# Reshaping a minibinder for a cyclic nucleotide-binding domain

The surface this binder covers is a patchwork: two phenylalanines on strands, the side of a nearby helix, and a loop carrying a proline and a leucine, with charged residues around the rim. It belongs to a cyclic nucleotide-binding domain-containing protein from Chloroflexota. Every structure and outcome here is computed, and none has been measured in a lab.

Target sequence: MLNLSQTTAVIQSIPWFLDLSHESMTRLAAIAEMVSLEPGVTIFHEGDQHPHLYLIFEGKVRLESFVPGRGSLPFSIAEAFDVVGWSSLTPVVRQMTCTAIVESSSKMLKFSAQSLMACCESDCFLGFVIMRRLANIVASRLLTHRLQLLEIISCHK

Starting minibinder, 63 residues: MRFLREFLEALRNGDYREARRVYARALIELVRSMDDDDDDDDDFSALRAEIRVMFRILVRYER

Folding the sequences together gives this model.
Amino acid sequence: MLNLSQTTAVIQSIPWFLDLSHESMTRLAAIAEMVSLEPGVTIFHEGDQHPHLYLIFEGKVRLESFVPGRGSLPFSIAEAFDVVGWSSLTPVVRQMTCTAIVESSSKMLKFSAQSLMACCESDCFLGFVIMRRLANIVASRLLTHRLQLLEIISCHK
Amino acid sequence: MRFLREFLEALRNGDYREARRVYARALIELVRSMDDDDDDDDDFSALRAEIRVMFRILVRYER
Repeated sequence: MLNLSQTTAVIQSIPWFLDLSHESMTRLAAIAEMVSLEPGVTIFHEGDQHPHLYLIFEGKVRLESFVPGRGSLPFSIAEAFDVVGWSSLTPVVRQMTCTAIVESSSKMLKFSAQSLMACCESDCFLGFVIMRRLANIVASRLLTHRLQLLEIISCHK
Repeated sequence: MRFLREFLEALRNGDYREARRVYARALIELVRSMDDDDDDDDDFSALRAEIRVMFRILVRYER
């Protein structure tokens, strides 16, 4: 496991956190945990109220969704600098929106959603930076899925 | 060094996901070298320099 100094060094090297003060980065590092996950591990299932989110540094995570009549099907691969479990931070979408399965040996920063929200609430600028990143993740997912849907529709004539 | 070269090649090819993968590998190596007391200070300094250059480039794409 990483000590606080190592975790702080990782946090300092993430482009999203460029604007954070050293104190804010240290607070964030104090609630982060580097975890190693082996292939085949299910991190969470679609529908879970999973209380953690993960920032990937190494490995690939297969994302699957249930399709009526077809079962659980893969639709995306999360990899370096992708986040899985982001809905742990969104009260309106309280459930995991997909199943996440480790596809290759992975290293990730793990955050408790409760601890991260407490940090965001006590350090408003940190909260802004975190929520700005979350908004970018959600917007990117929305755009990607909308384009995929349009592609399917255009092929169904 | 090796990471920066791979990183810049990925960017030249327009492969931003590969560039991110290279950067992430460099960060893992940095952490490993911090954990190992017998690392050469010159190697550690070179790695940190590579990471700083890649970081500066990535900030332009992540903003």

The binder's second helix lies across target F57, F81 and S13, while its third covers target P15 and L18. Each variant is made from the best design so far, called the reference, and compared with it. Mutations are always in the binder.

## M34P

Binder M34, late in helix 2, rests against target Q6 and A9. Does binding get better or worse with proline here?

Prediction: Much worse, most likely.

No reliable binding pose emerges. Proline cannot donate a backbone hydrogen bond, so it probably distorts the helix as well as removing methionine's contacts.

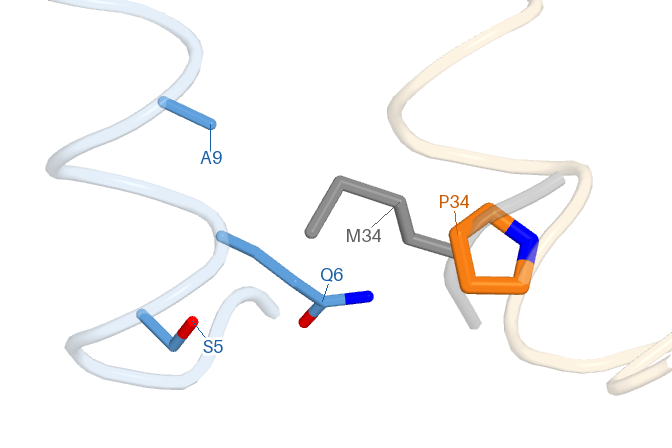
M34P beside target S5, Q6 and A9, with the old side chain gray, the new one orange and target residues blue. Each close-up shows one of several predicted models, with close polar atoms joined by dashes; the text counts only contacts that most of the models share.

## L58M

Binder L58, in helix 3, touches target P15. Is methionine an improvement?

Prediction: Yes, an improvement, and L58M joins the reference.

M58 keeps that contact, and binder E62 gains a backbone hydrogen bond to target R133. The flexible, unbranched side chain may let helix 3 settle more comfortably.

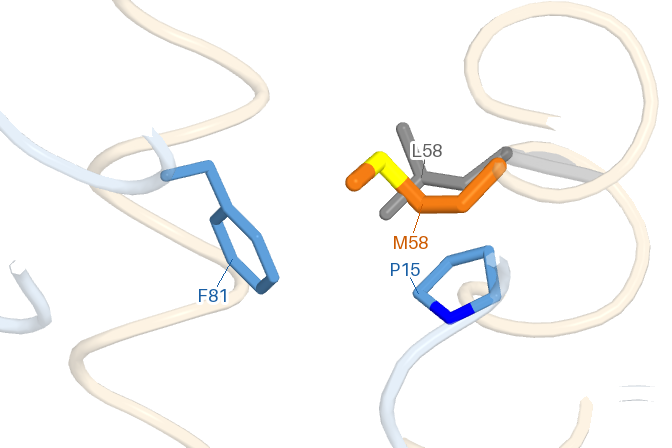
L58M with target P15 and F81.

## Y23E

Binder Y23, in helix 2, leans on target F81 and hydrogen-bonds to the backbone of target S13. Which binds more strongly, Y23E or the reference?

Prediction: The reference, by a wide margin.

The variant has no convincing placement. Glutamate offers neither a ring for packing nor a hydroxyl to donate a hydrogen bond, and its charge is probably costly to bury.

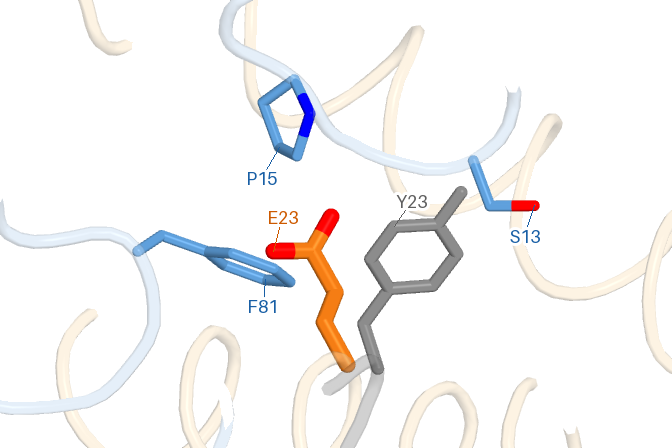
Y23E with target S13, P15 and F81.

## L27I/D39E/S45R

Binder L27, in helix 2, meets target S13 and F57. Loop residue D39 and helix 3 residue S45 have no lasting target contacts. Where does this variant stand?

Prediction: Ahead of the reference, so all three mutations carry forward.

I27 keeps both contacts and adds target V10 and F81, while binder M58 also reaches F81. E39 and R45 remain unengaged. Isoleucine's branching may fill this hydrophobic patch better, though its contribution is not isolated.

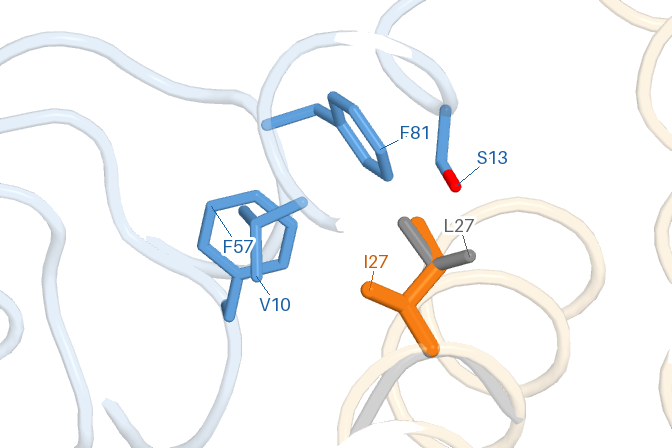
L27I among target V10, S13, F57 and F81.

## Y23T/A24Y/I28H

Along helix 2, Y23 contacts target S13 and F81, A24 sits against target F57 and F81, and I28 touches target F57, E58 and K107. Is this variant worth pursuing?

Prediction: No, it is expected to bind far worse.

The pose becomes uncertain. Losing the ring at 23, crowding position 24 and adding polarity at 28 could each be responsible.

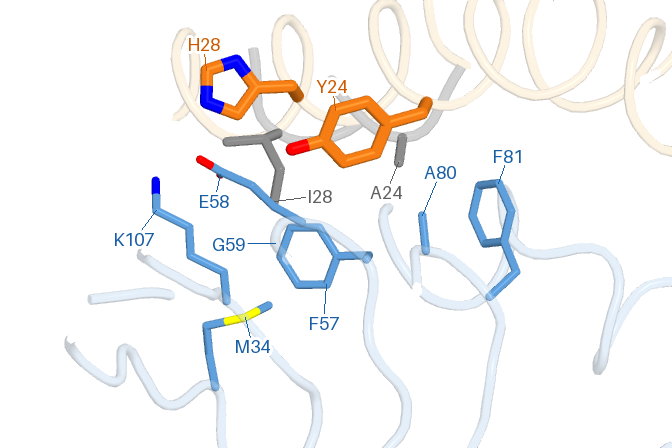
A24Y and I28H near target F57, E58, F81 and K107.

## R20I/Y23W/V59T

Binder R20 forms a salt bridge with target D82 and, like Y23, touches target F81. In helix 3, V59 covers target P15 and L18. Do these mutations help or hurt binding?

Prediction: They most likely hurt it badly.

No dependable complex forms in the model. Tryptophan may be too large for tyrosine's place, but the lost charge at 20 and added polarity at 59 are also suspects.

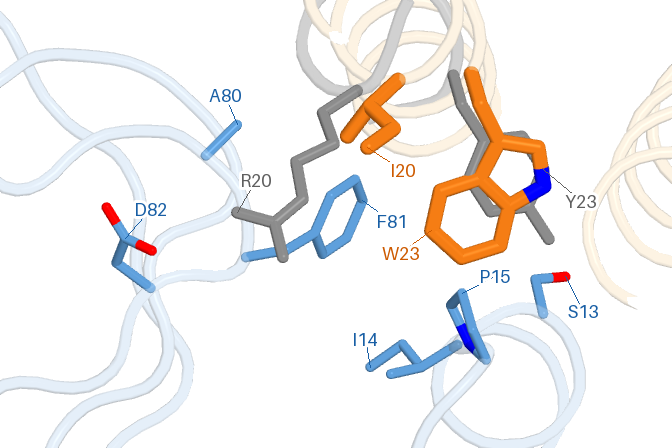
Y23W and R20I near target S13, P15, F81 and D82.

## R25Y/I27K/E62V

Binder R25 grazes target E58, and I27 nestles among target V10, S13, F57 and F81. Binder E62 touches target P15 and pairs with target R133. Does this combination improve binding?

Prediction: No, a large regression.

The binder finds no clear seat. Lysine's charge in a hydrophobic patch is a plausible cause, although the other mutations may contribute.

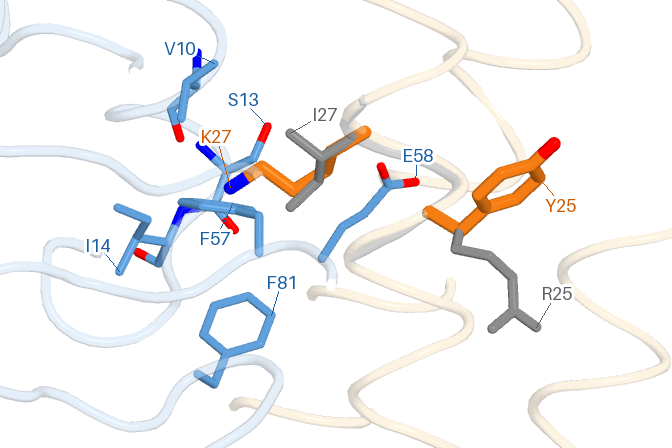
I27K and R25Y laid onto the reference pose, near target V10, S13, F57, E58 and F81.

## I28E

Binder I28 lies against target F57, E58 and K107. How does glutamate rank against the reference's isoleucine?

Prediction: The reference appears far stronger.

This mutation alone leaves the pose unresolved. Glutamate could in principle pair with target K107, but lost hydrophobic packing on F57 and repulsion from E58 probably outweigh that.

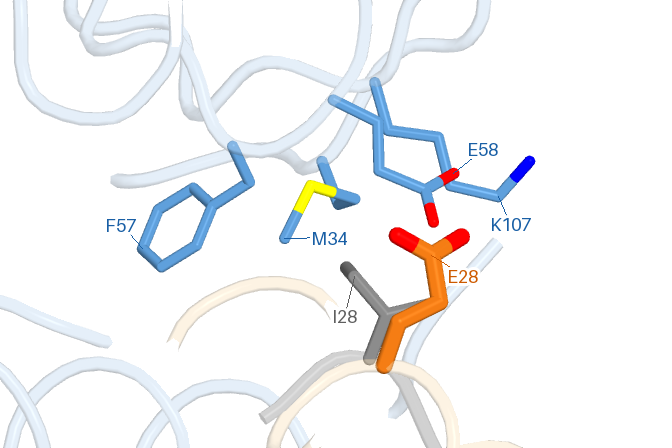
I28E laid onto the reference pose, beside target M34, F57, E58 and K107.

## D37G

Binder D37 sits in the acidic loop between helices 2 and 3, with no persistent target contact. Where does glycine leave the design?

Prediction: Level with the reference, which keeps D37.

G37 does not engage the target either, which may explain why removing the charge matters so little.

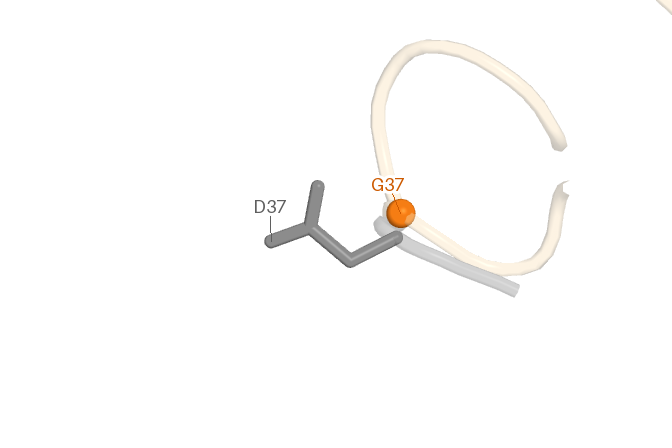
D37G, with no target residue close enough to draw.

## R17K/Y23F/M58F

Binder R17 forms salt bridges with target E79 and D82. Y23 bonds to the backbone of target S13 and touches target F81, while M58 meets target P15 and F81. Are these mutations worth taking further?

Prediction: No, the variant is expected to bind worse.

F23 and F58 both contact target P15 and F81, but the hydrogen bond to S13 is gone. K17 keeps only the bridge to target E79, and binder E62 loses its P15 contact. The missing polar interactions may explain the decline, though no single mutation can be blamed.

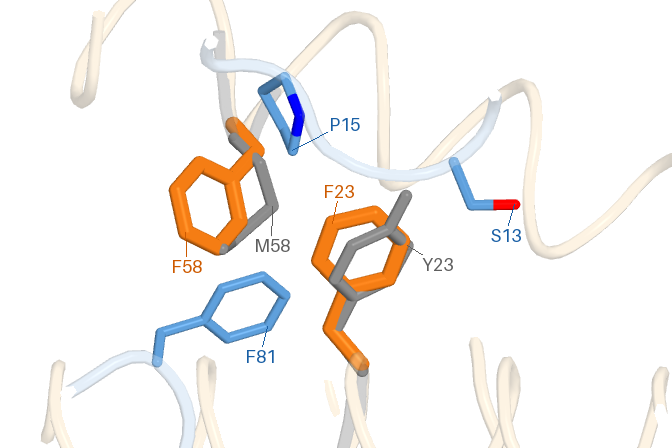
Y23F and M58F with target S13, P15 and F81.

## Y23K/A24K/R63H

Binder Y23 and A24 both rest on target F81, with A24 also touching F57. The binder's terminal R63 meets target L18 and pairs with D19, close to the like-charged target R132. Does binding get better or worse?

Prediction: Far worse, most likely.

There is no trustworthy pose. Two lysines facing an aromatic patch seem the likeliest problem, and histidine may also weaken the terminal salt bridge.

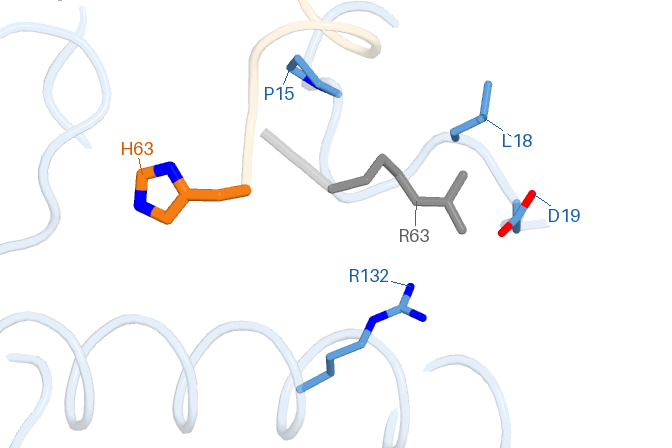
R63H laid onto the reference pose, near target P15, L18, D19 and R132.

## Y23I/M34L/R63K

Binder Y23 engages target S13 and F81, M34 touches target Q6 and A9, and R63 reaches target L18 and D19. Does replacing all three improve binding?

Prediction: No, a steep regression.

The modelled complex is poorly defined. Leucine and lysine preserve much of the old chemistry, so suspicion falls on the loss of tyrosine's ring and hydroxyl, without proof.

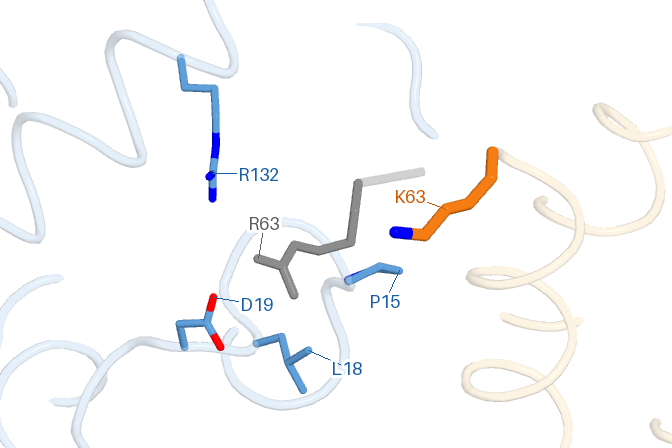
R63K laid onto the reference pose, near target P15, L18, D19 and R132.

## A24G/S33M/D35E

In helix 2, A24 contacts target F57 and F81, S33 has no regular target partner, and D35 hydrogen-bonds to target Q6. Which binds more strongly, variant or reference?

Prediction: The variant appears stronger, and becomes the reference.

G24 only brushes the phenylalanines, M33 stays unengaged, and E35 rests on target L2. Binder M34 gains contact with L2 and a backbone hydrogen bond to Q6, while binder R25 settles against target E58. In exchange, I27 loses target V10 and V31 loses target Q6. This suggests that helix 2 shifts, perhaps using the room glycine leaves, but the gain belongs to the three mutations together.

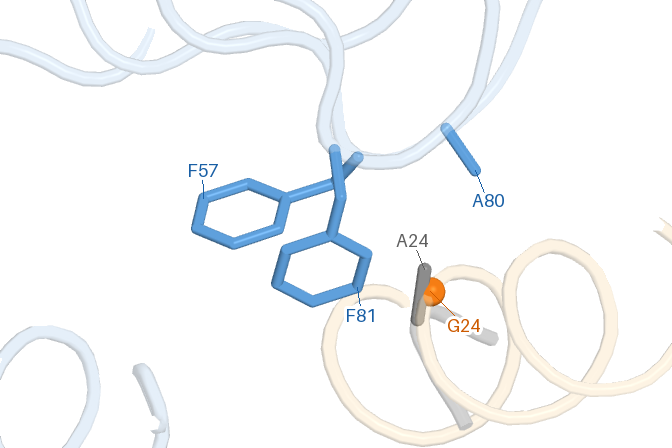
A24G beside target F57, A80 and F81.

## E39Q

In the current reference, binder loop residue E39 hydrogen-bonds to target Q6. Where does the glutamine variant stand?

Prediction: Level with the reference, so E39 stays.

Q39 makes no lasting target contact. An exposed hydrogen bond from a flexible loop probably adds little, since water competes for both partners.

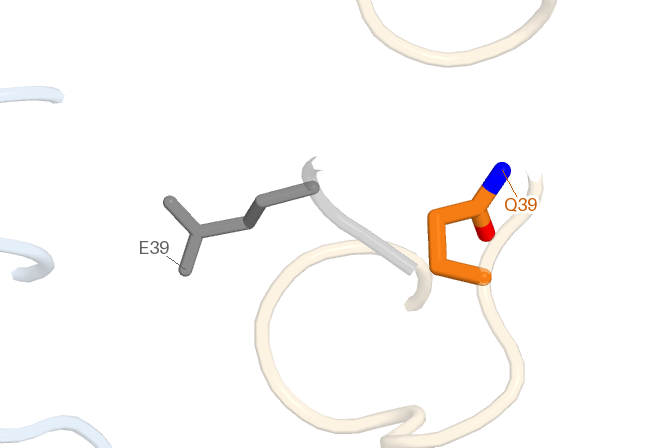
E39Q with the old binder laid onto the new pose and no target residue near enough to draw.

## R20K

Binder R20, in helix 2, lies against target F81. Is lysine worth pursuing?

Prediction: Not for binding, which looks unchanged. R20 stays.

K20 touches the same ring. Both side chains have a long hydrocarbon stem and a positive tip, which seems sufficient here.

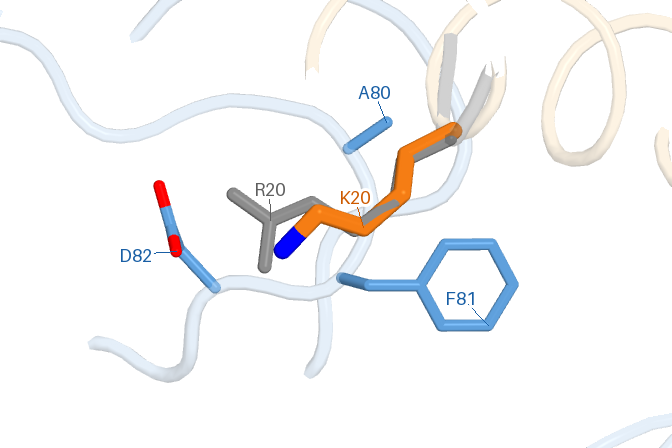
R20K with target A80, F81 and D82.

## Y23R/E39R/E62Q

Binder Y23 now touches target P15 as well as S13 and F81. E39 bonds to target Q6, while E62 meets target P15 and makes a backbone hydrogen bond to target R133. Does this variant bind better or worse?

Prediction: Much worse, in all likelihood.

No credible pose remains. Arginine probably cannot reproduce tyrosine's fit, though removing two negative charges may also matter.

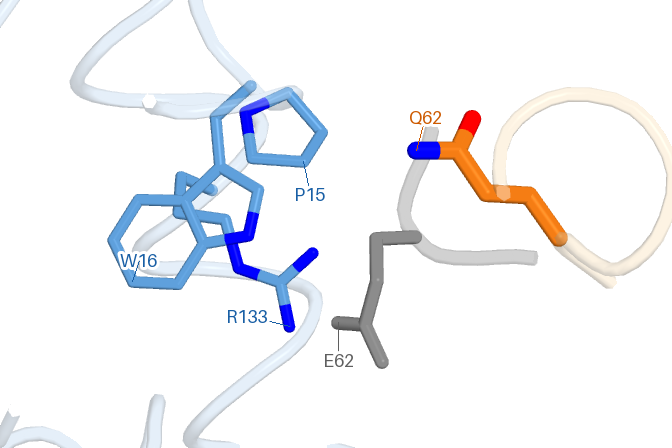
E62Q laid onto the reference pose, beside target P15, W16 and R133.

## R25K/I28T/V31T

Along helix 2, R25 contacts target E58, I28 meets target F57 and K107, and V31 touches target L2. Is this variant an improvement?

Prediction: No, a major regression.

The binder's position becomes unclear. Threonine is branched like isoleucine and valine, but its hydroxyl probably suits these hydrophobic contacts poorly. That would agree with I28E, although the effects here cannot be separated.

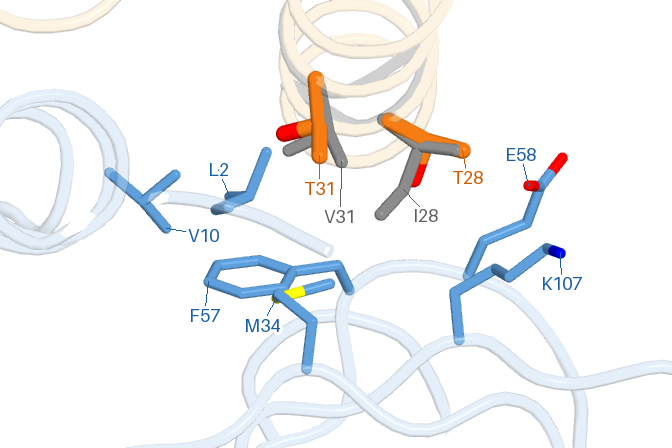
I28T and V31T laid onto the reference pose, near target L2, F57, E58 and K107.

## R17K/I27W/V31Y

Binder R17 pairs with target E79, I27 fits against target S13, F57 and F81, and V31 meets target L2. Which ranks higher for binding, variant or reference?

Prediction: The reference, by a long way.

The variant does not dock convincingly. Two large aromatics may overfill the interface and push helix 2 away, though neither is tested alone.

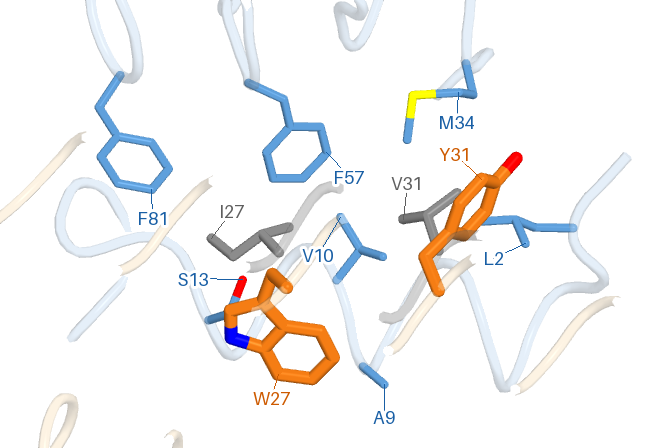
I27W and V31Y near target L2, V10, S13, F57 and F81.

## The final design

The best design carries A24G/L27I/S33M/D35E/D39E/S45R/L58M. It is predicted to bind far better than the start, with a confidently modelled interface.

Final sequence: MRFLREFLEALRNGDYREARRVYGRAIIELVRMMEDDDEDDDDFRALRAEIRVMFRIMVRYER

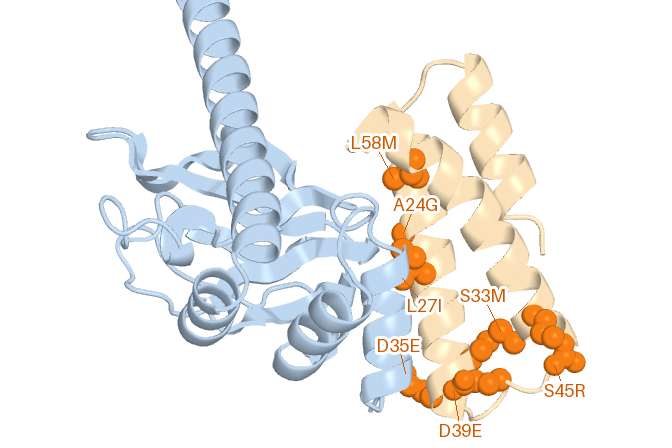
The final complex, with the target pale blue, the binder pale orange and side chains that differ from the start as orange spheres.

## What this target wants

The predictions favor a closely fitted hydrophobic face over target F57, F81 and P15. At binder position 23 they favor tyrosine, which combines ring packing with a hydrogen bond to the target's S13 backbone. Every variant replacing it falls behind, though only Y23E tests it alone.

Around it, the favored design has tiny glycine at 24, isoleucines at 27 and 28, and valine at 31, with M34 reaching target L2 and Q6. On helix 3, methionine is preferred to leucine at 58, while hydrophobic F55 and V59 cover target P15 and L18.

At the rim, binder arginines 17, 21 and 63 pair with target E79 and D19, although their individual worth is untested. Lysine at 20, glycine at 37 and glutamine at 39 all look tolerated.

The predictions argue against proline at 34 and glutamate at 23 or 28. Less directly, the combined variants warn against charged, polar or oversized side chains at 24, 27, 28 and 31.